A phenylalanine on a target loop stood out at one end of the binding site, and a helix presenting a lysine, a leucine and a second phenylalanine formed the other end. The target was a tRNA (guanine-N(7)-)-methyltransferase from Bacteroidota, and its partner was a helical minibinder of 89 residues. All structures and outcomes described here were computed, not measured.

Target sequence: MGRGKLEKFAVNATRANVVEPGKENFEKLKGRWNSDFFLKDQPLILEVGCGKGEYTVGMAKIFPDKNYIGIDIKGNRIWKGSSLAEEAGLYNVGFLRIFLENLDQHFGEKEVDEIWITFPDPQPRKRDIKRRLTSPRFLQMYERILKPGGKLHLKTDSDLLFEYSLEVLQERKASNLLHTSDLYQSELQEHTMGIYTTFEKKYLDLSVPIKYLQYTVY

Starting binder: MTKEEAMARLAELRALNSNDLDILEEMADIMYAVVEELKPTKEERAQLSEAVKEVEKKVQAIERKNPTAQSDRVFDTAEEVHYYLQVNK

Structure prediction before any mutation:
């Protein structure tokens, strides 16, 4: 029998790779992730809305010379991600449990090299548009914490979220906006080499086209 | 709903000591409204902290007995209440 959610929360409280309310370091890492958490100065990459952390951990395995943080509010998802990281013996990945609206309380201006948003909840109802992770208020926040030359990436199976995100980014005249409605049938596949994870294969096995976009912040 | 009305209703529901998912859902929704919008006092926060733990335990027990129960929203709401109580001491 697997652990219940409350037992998973108790485990998270003991884990060095989890940053969450109640931990000594919870409000002390803004501007200091590489120096104080990772203890290694290398590109800092975020997955915003990491879910169970399998994409975060997958990327960290592929790119040991980059530091990864998976971010989600759900403690059982964080538990799964932190468990995968420990099982793999990884030191370049951590997890932060916060509401995503508070991201800029935990990352300094121009601290982050890249942000990945992978398979986010599309929030299809019109009343929930502001909760979309590519809405203007979220984009403004990402752009404040990204370094000049930093990139934001979106992968989604949702046509609705993809079309919305393109409209928002085009209206904002996003720099170097690249996009495709079918990543693995496009030349952009070459530019995103190495971001493949086991969960991406699930969508490919179902013949669902993966939509992708990226743009650069200056 | 005023904070005083919300806290009174919460106390009434807690006194039922119920394992009914509809009751637990109402409790979670009340607690969420209080912590997000209604600015609880320190004493009220202590009451909310105990109530949210009760809801989490009972929802988990429901899920263990019926894995197909439609309880995820109630548990997620309680987890968010718990988060607010931890960061806004």
């Amino acid at each position: 029998m697997g652990r219940g959610k409350l037992e998973k929360f108790a485990v998270n409280a003991t884990r060095a790779n989890v940053v969450e309310p109640g931990k000594e370091n919870f409000e002390k890492l803004k501007g200091r992730w590489n120096s104080d958490f990772f203890l290694k100065d290398q590109p800092l990459i975020l997955e915003v809305g990491c879910g169970k952390g399998e994409y975060t951990v997958g990327m960290a395995k592929i790119f040991p010379d980059k530091n990864y943080i998976g971010i989600d509010i759900k403690g059982n998802r964080i538990w799964k991600g932190s468990s995968l990281a420990e099982e793999a013996g990884l030191y370049n990945v951590g997890f932060l449990r916060i509401f995503l609206e508070n991201l800029d309380q935990h990352f300094g201006e121009k601290e982050v090299d890249e942000i990945w948003i992978t398979f986010p909840d599309p929030q299809p109802r019109k009343r929930d548009i502001k909760r979309r992770l590519t809405s203007p208020r979220f984009l403004q926040m990402y752009e404040r914490i990204l370094k000049p030359g930093g990139k934001l990436h979106l992968k989604t199976d949702s046509d609705l979220l993809f079309e919305y995100s393109l409209e928002v980014l085009q209206e904002r005249k996003a720099s170097n906006l690249l996009h495709t409605s079918d990543l693995y049938q496009s030349e952009l596949q070459e530019h995103t080499m190495g971001i493949y994870t086991t969960f991406e294969k699930k969508y490919l096995d179902l013949s669902v086209p993966i939509k992708y976009l990226q743009y650069t912040v200056y | 709903m005023t904070k005083e009305e919300a806290m009174a209703r919460l106390a009434e529901l807690r006194a039922l000591n119920s394992n009914d998912l509809d009751i637990l859902e109402e409790m979670a929704d009340i607690m969420y409204a209080v912590v997000e919008e209604l600015k609880p006092t320190k004493e009220e926060r202590a009451q909310l902290s105990e109530a949210v733990k009760e809801v989490e335990k009972k929802v988990q027990a429901i899920e263990r007995k019926n894995p197909t129960a439609q309880s995820d929203r109630v548990f997620d709401t309680a987890e968010e209440v718990h988060y607010y109580l931890q960061v806004n001491k």

Binder helix 3 lay against target residues G4 to E7. Helix 4 ran from target K5 and F9, past K74, to a patch formed by target P21, F26, I73 and R97 to F99. Each design was made from and compared with the reference, meaning the best binder so far, initially the starting one.

The first design carried E56->V/R64->P in helix 3, where E56 had rested on target L6 and R64 had formed a salt bridge with target E7. This binder was predicted to underperform the reference. It could not be placed reliably on the target. Proline lacks the backbone NH that a helix needs and may have distorted helix 3, although its effect could not be separated from that of the valine.

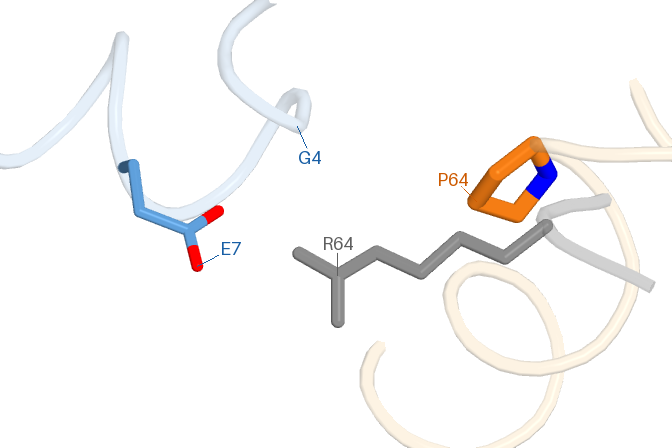
R64->P overlaid on the reference pose near target G4 and E7, with the old side chain gray, the new one orange and target residues blue. Throughout, dashed lines are the polar contacts of just the one model drawn; a bond that most other predictions lack is treated as absent in the text.

Q60->I replaced a helix 3 glutamine that lay against target G4 and L6 and hydrogen-bonded to E7 and the backbone of K5 and L6. In the prediction, the variant seemed to bind less strongly than the reference. No dependable binding geometry emerged. An isoleucine side chain cannot make hydrogen bonds, so it probably left the target's exposed backbone without a partner.

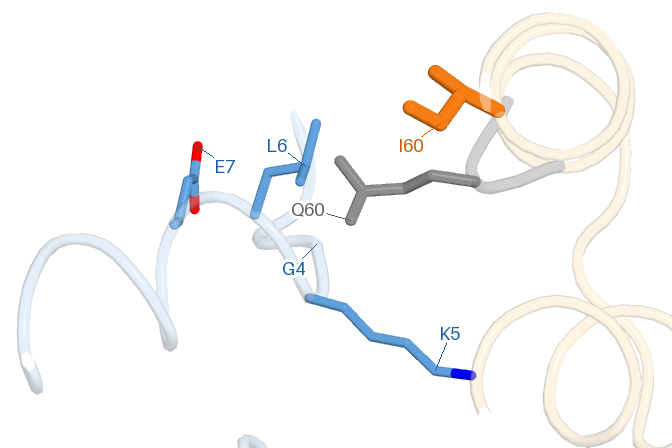
Q60->I beside target G4, K5, L6 and E7.

In K57->F/Q86->F, phenylalanines replaced a helix 3 lysine that grazed target L6 and a helix 4 glutamine that leaned on target P21. Binding was expected to decrease relative to the reference. The binder's position was uncertain, leaving no contacts to explain the result, though either ring may have been too bulky for the edge of the site.

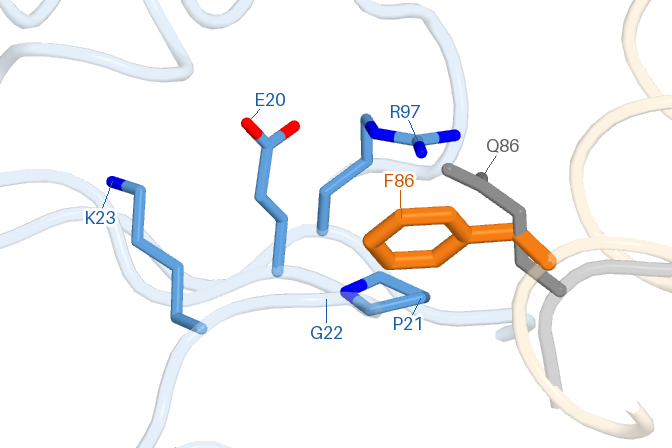
Q86->F overlaid on the reference pose near target E20 to K23 and R97.

F75->Y/Y83->I altered two aromatic residues of helix 4. F75 had sat against target K5 and F9, and Y83 among target P21, I73, R97, I98 and F99. Following these replacements, the complex was predicted to be less stable. It had no well-defined arrangement. Burying a new hydroxyl at 75 could have been costly, as could losing the broad ring at 83.

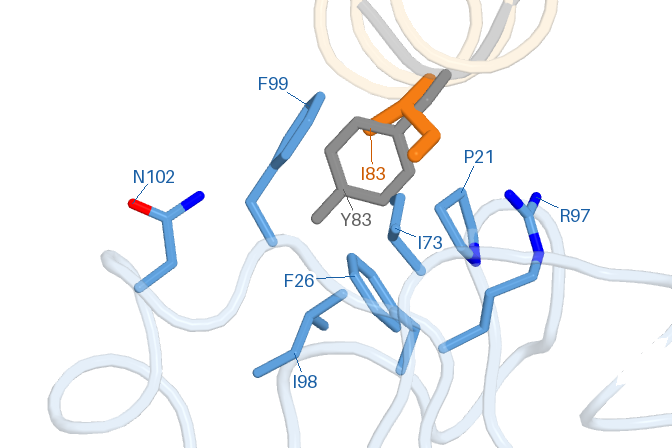
Y83->I overlaid on the reference pose, with target residues including P21, I73 and R97 to F99.

E56->M changed only the helix 3 glutamate that rested on target L6. Predicted binding improved greatly, and this design became the reference. M56 touched the same leucine, so the gain probably came from a better chemical match, with a flexible nonpolar chain replacing a charge beside a hydrophobic residue. The earlier valine was nonpolar too, but it was shorter, less suited to a helix and accompanied by a proline.

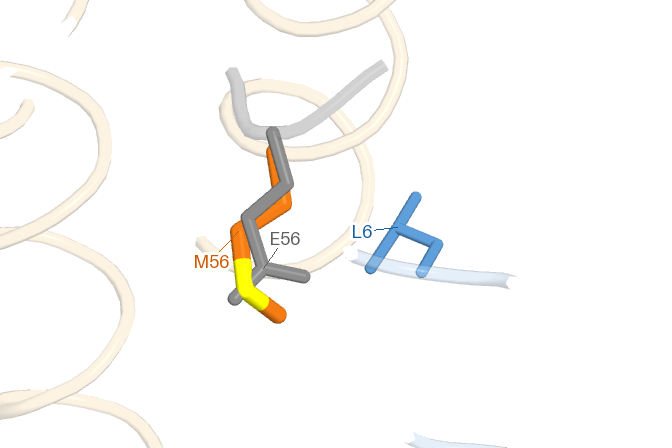
E56->M beside target L6.

D72->R reversed the charge of a helix 4 aspartate that had formed a salt bridge with target K5. Carrying it, the modelled complex appeared far less stable than the reference. The binder found no convincing placement, and repulsion between the arginine and the target lysine was the likeliest cause.

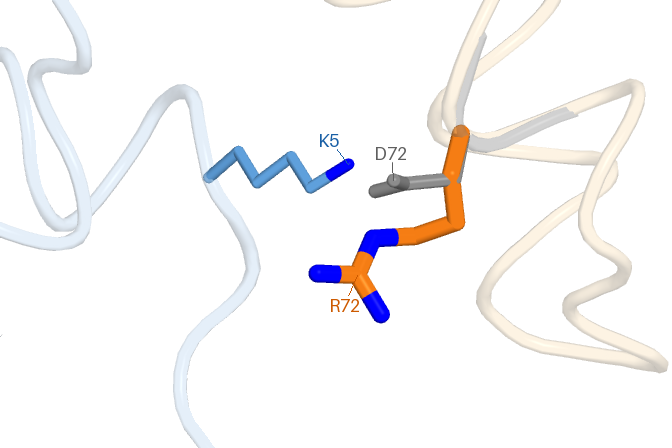
D72->R overlaid on the reference pose near target K5.

Q60->F/Y83->F put a ring in place of the glutamine bonded to the backbone of target K5 and L6, and removed the hydroxyl from the tyrosine lying against target R97 to F99. The binder bearing both was predicted to underperform the reference by a wide margin. Its contacts could not be assigned. The earlier isoleucine result cast suspicion on position 60, but the missing hydroxyl may also have mattered.

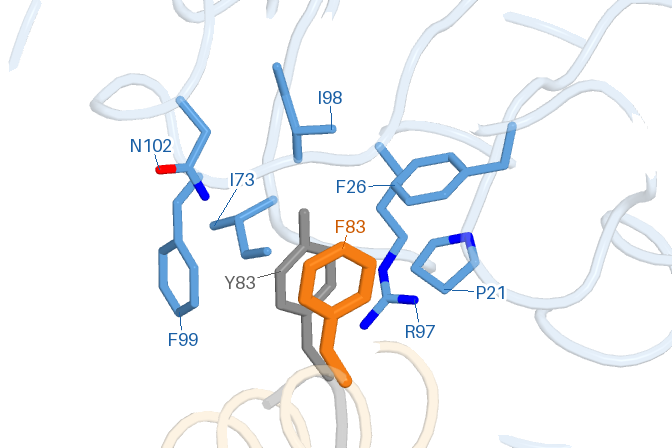
Y83->F overlaid on the reference pose, with target residues including P21, I73 and R97 to F99.

E36->F/Q60->D changed a helix 2 glutamate with no lasting target contact, along with the glutamine beside target G4 to E7. This variant was predicted to bind more strongly than the reference, and both replacements were carried forward. F36 reached target F99, which binder Y84 no longer touched. D60 stayed against target G4 and L6 and kept the hydrogen bond to the K5 backbone, while binder R64 exchanged its bridge to target E7 for contact with G4. The new aromatic pairing plausibly helped, though this design alone could not establish that.

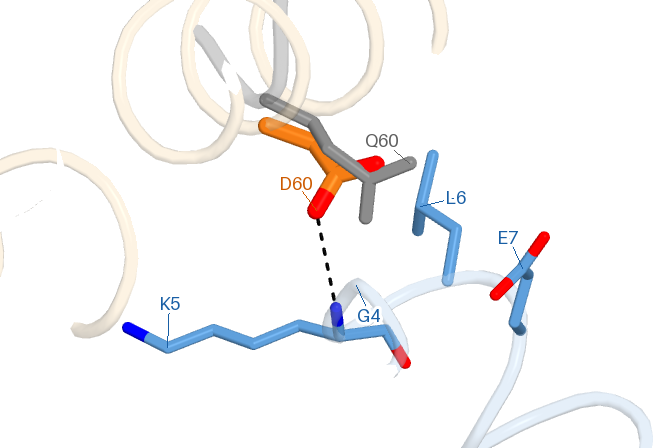
Q60->D beside target G4, K5, L6 and E7.

Next came K57->R/Y83->L. K57 had only brushed target L6, whereas Y83 covered the patch around target I73 and by now also hydrogen-bonded to the R97 backbone. Binding was expected to fall relative to the reference. R57 remained peripheral, and L83 kept the hydrophobic neighbours but lost target R97 altogether. Nearby, binder E80 shifted from target F99 to I73, binder Y84 regained F99, and binder D76 stopped packing against target K74. Leucine's shorter reach and lack of a hydroxyl offered the likelier explanation.

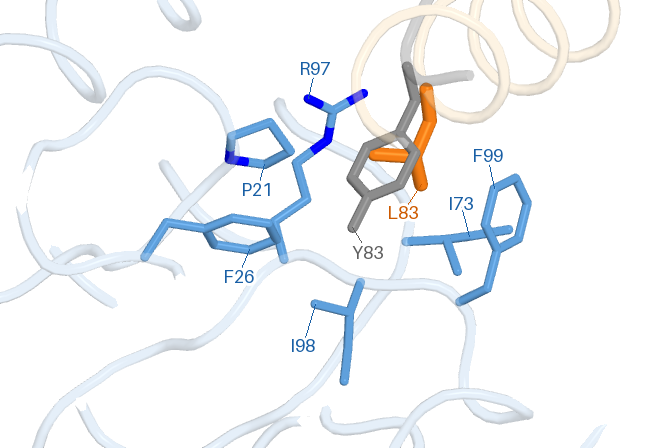
Y83->L among target P21, F26, I73, R97, I98 and F99.

K42->A/V87->T involved a helix 3 lysine with no regular target partner and a helix 4 valine resting on target P21. The resulting complex was computed to be about equally stable, and the reference was retained. A42 made no steady contact, and T87 still met P21, presumably because threonine is shaped much like valine. Binder M56 and R64 lost their contacts with target L6 and G4, respectively, at no evident cost.

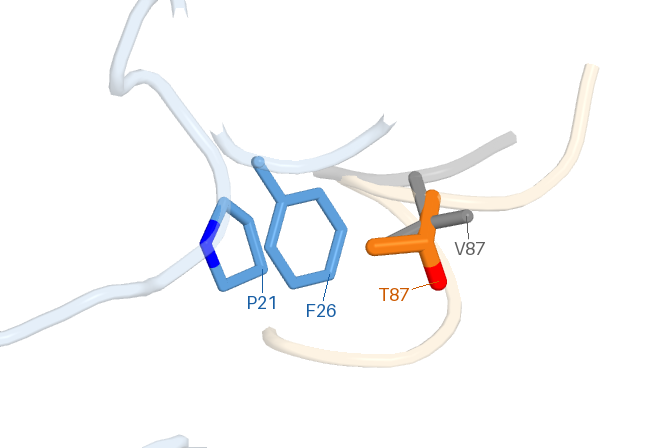
V87->T beside target P21 and F26.

N66->Y introduced a ring at a binder loop position that had not consistently touched the target. Predicted binding remained comparable, and the replacement was not kept. The tyrosine found no partner either, which suggested that this position lay outside the interface.

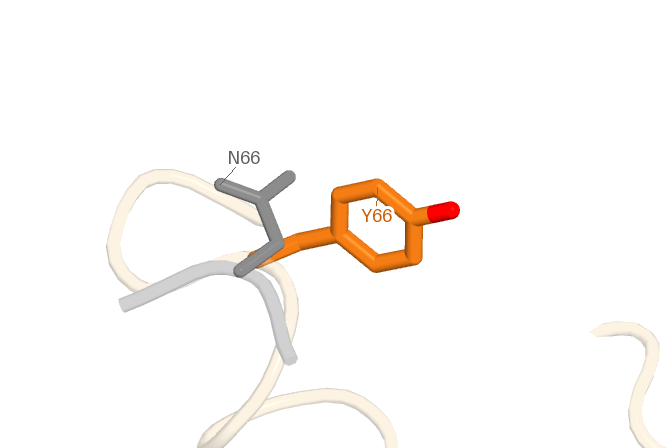
N66->Y, with no target residue close enough to be drawn.

D72->S/F75->Y changed the aspartate paired with target K5 and the phenylalanine now nestled against target K5, L6 and F9. With this pair, the modelled complex appeared much less stable than the reference. S72 scarcely reached K5, and Y75 retained only that lysine. Binder M56 and E79 both lost target F9, although binder H82 picked it up, and E79 also lost a salt bridge to target R97. The hydroxyl may have disrupted the nonpolar cluster around F9, with the lost negative charge possibly adding to the damage.

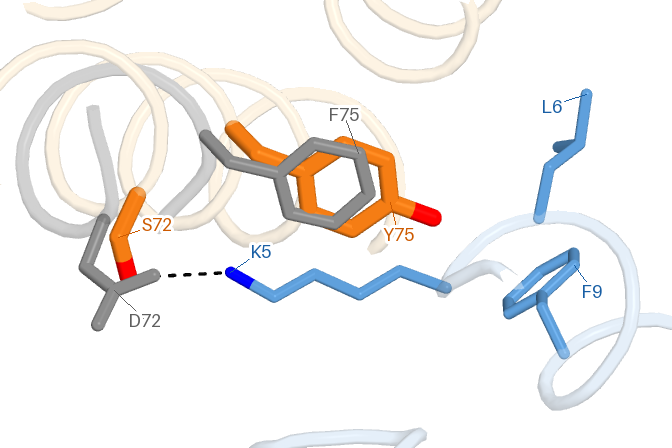
D72->S/F75->Y beside target K5, L6 and F9.

D60->Q restored glutamine where aspartate had contacted target G4, L6 and the K5 backbone. In the prediction this binder performed like the reference, so D60 stayed. Q60 recovered its hydrogen bonds to target E7 and the L6 backbone, and binder R64 returned from target G4 to E7, with no net benefit. Since either residue served at 60, the earlier gain from E36->F/Q60->D most likely belonged to F36.

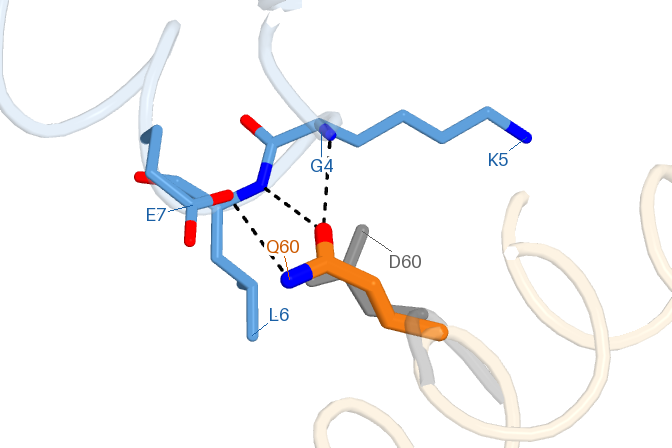
D60->Q beside target G4, K5, L6 and E7.

D60->Y/F75->Q replaced both the aspartate bonded to the target K5 backbone and the ring lying on target K5, L6 and F9. The variant was predicted to bind far less strongly than the reference. No trustworthy arrangement was obtained. A bulky ring facing the target backbone and a polar amide in the hydrophobic cluster were both plausible mismatches.

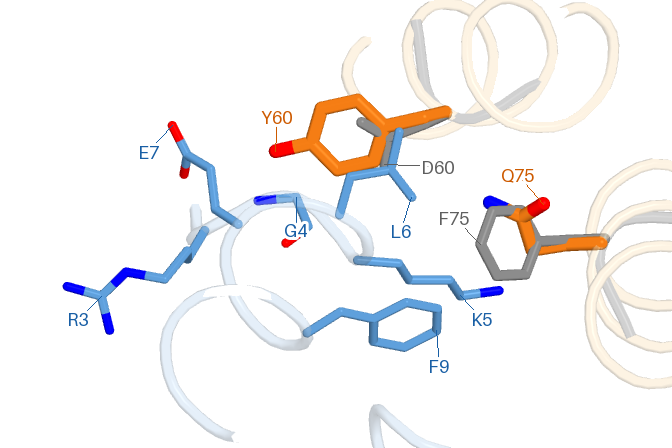
D60->Y/F75->Q overlaid on the reference pose near target R3 to E7 and F9.

K57->M/E63->Q neutralized two helix 3 residues, the lysine skimming target L6 and a glutamate salt-bridged to target K5. Binding was expected to stay level with the reference, and neither replacement was kept. M57 hardly touched L6, Q63 hydrogen-bonded to K5, and binder D60 gained a bond to the target L6 backbone. A neutral polar partner for the lysine apparently sufficed at 63.

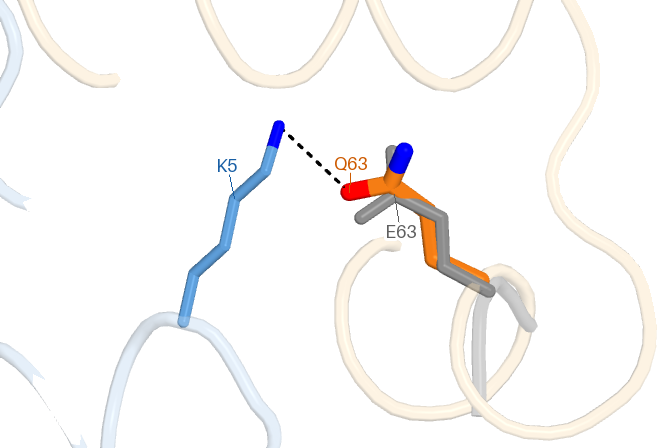
E63->Q beside target K5.

In helix 4, D72->E/Y84->Q lengthened the acid paired with target K5 and replaced a tyrosine that had no persistent target contact. The complex was predicted to be more stable, and this design became the reference. E72 held no steady contact, Q84 just grazed target F99, and binder D60 gained a hydrogen bond to the target L6 backbone. These contacts did not readily explain the gain, and neither replacement could be credited alone. They did suggest that a fixed salt bridge at 72 was dispensable.

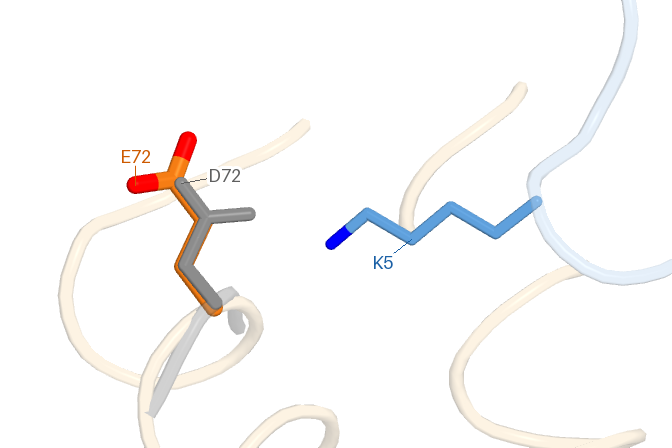
D72->E near target K5.

F75->Y/Y83->I was then made in this background, where F75 lay against target K5, L6 and F9, and Y83 covered the patch around target I73 while bonding to the R97 backbone. Carrying the pair, the modelled complex appeared far less stable than the reference. As before, the binder had no reliable placement, probably because packing suffered at one or both aromatic positions.

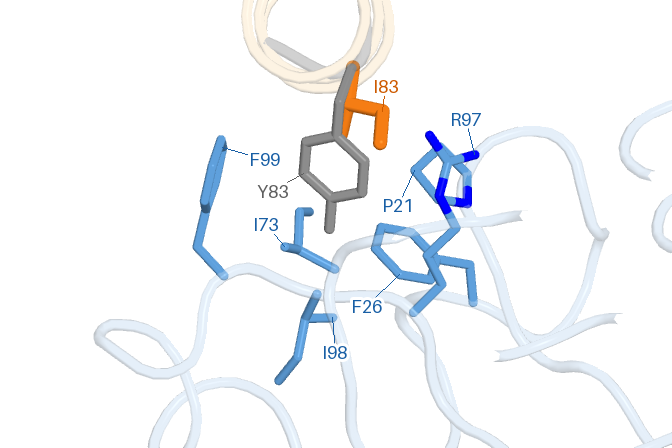
Y83->I overlaid on the reference pose among target P21, F26, I73, R97, I98 and F99.

The best design overall thus carried E36->F/E56->M/Q60->D/D72->E/Y84->Q. It was predicted to bind far better than the starting binder, and its interface was modelled with confidence.

Final binder: MTKEEAMARLAELRALNSNDLDILEEMADIMYAVVFELKPTKEERAQLSEAVKEVMKKVDAIERKNPTAQSERVFDTAEEVHYQLQVNK

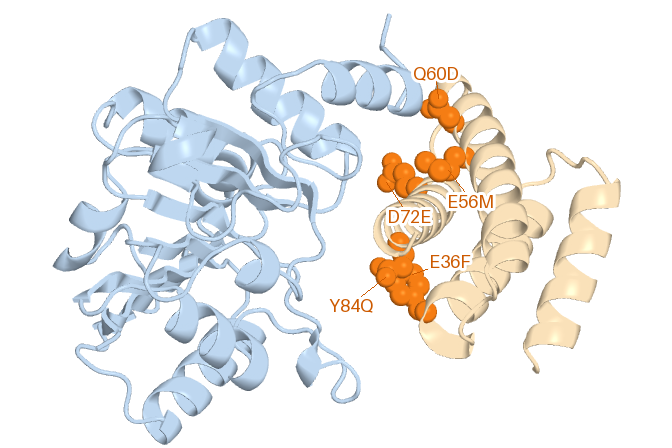
The whole final complex, with the target pale blue, the binder pale orange and the side chains that differ from the start as orange spheres.

Taken together, the predictions favored a binder that covered both hydrophobic ends of the site. Target L6 and F9 were best served by a flexible nonpolar methionine at binder position 56 and a phenylalanine at 75. At the other end, they favored a phenylalanine at 36 against target F99, and a tyrosine at 83 that spanned target P21, I73 and R97 to F99 and bonded to the R97 backbone. Every design that altered 75 or 83 fared worse, although each also carried a second replacement.

Among the polar positions, binder 60 suited aspartate or glutamine, either able to hydrogen-bond to the target K5 backbone. Position 63 accepted glutamate or glutamine, and 72 did best as an acid. Binder D76 and E79 engaged target K74, G75 and R97 but were never varied, while 42, 66 and 87 tolerated the replacements tried. The predictions argued against a positive charge at 72 and a hydrophobic or aromatic residue at 60 and, less directly, against added polarity at 75, a smaller side chain at 83 and a proline at 64.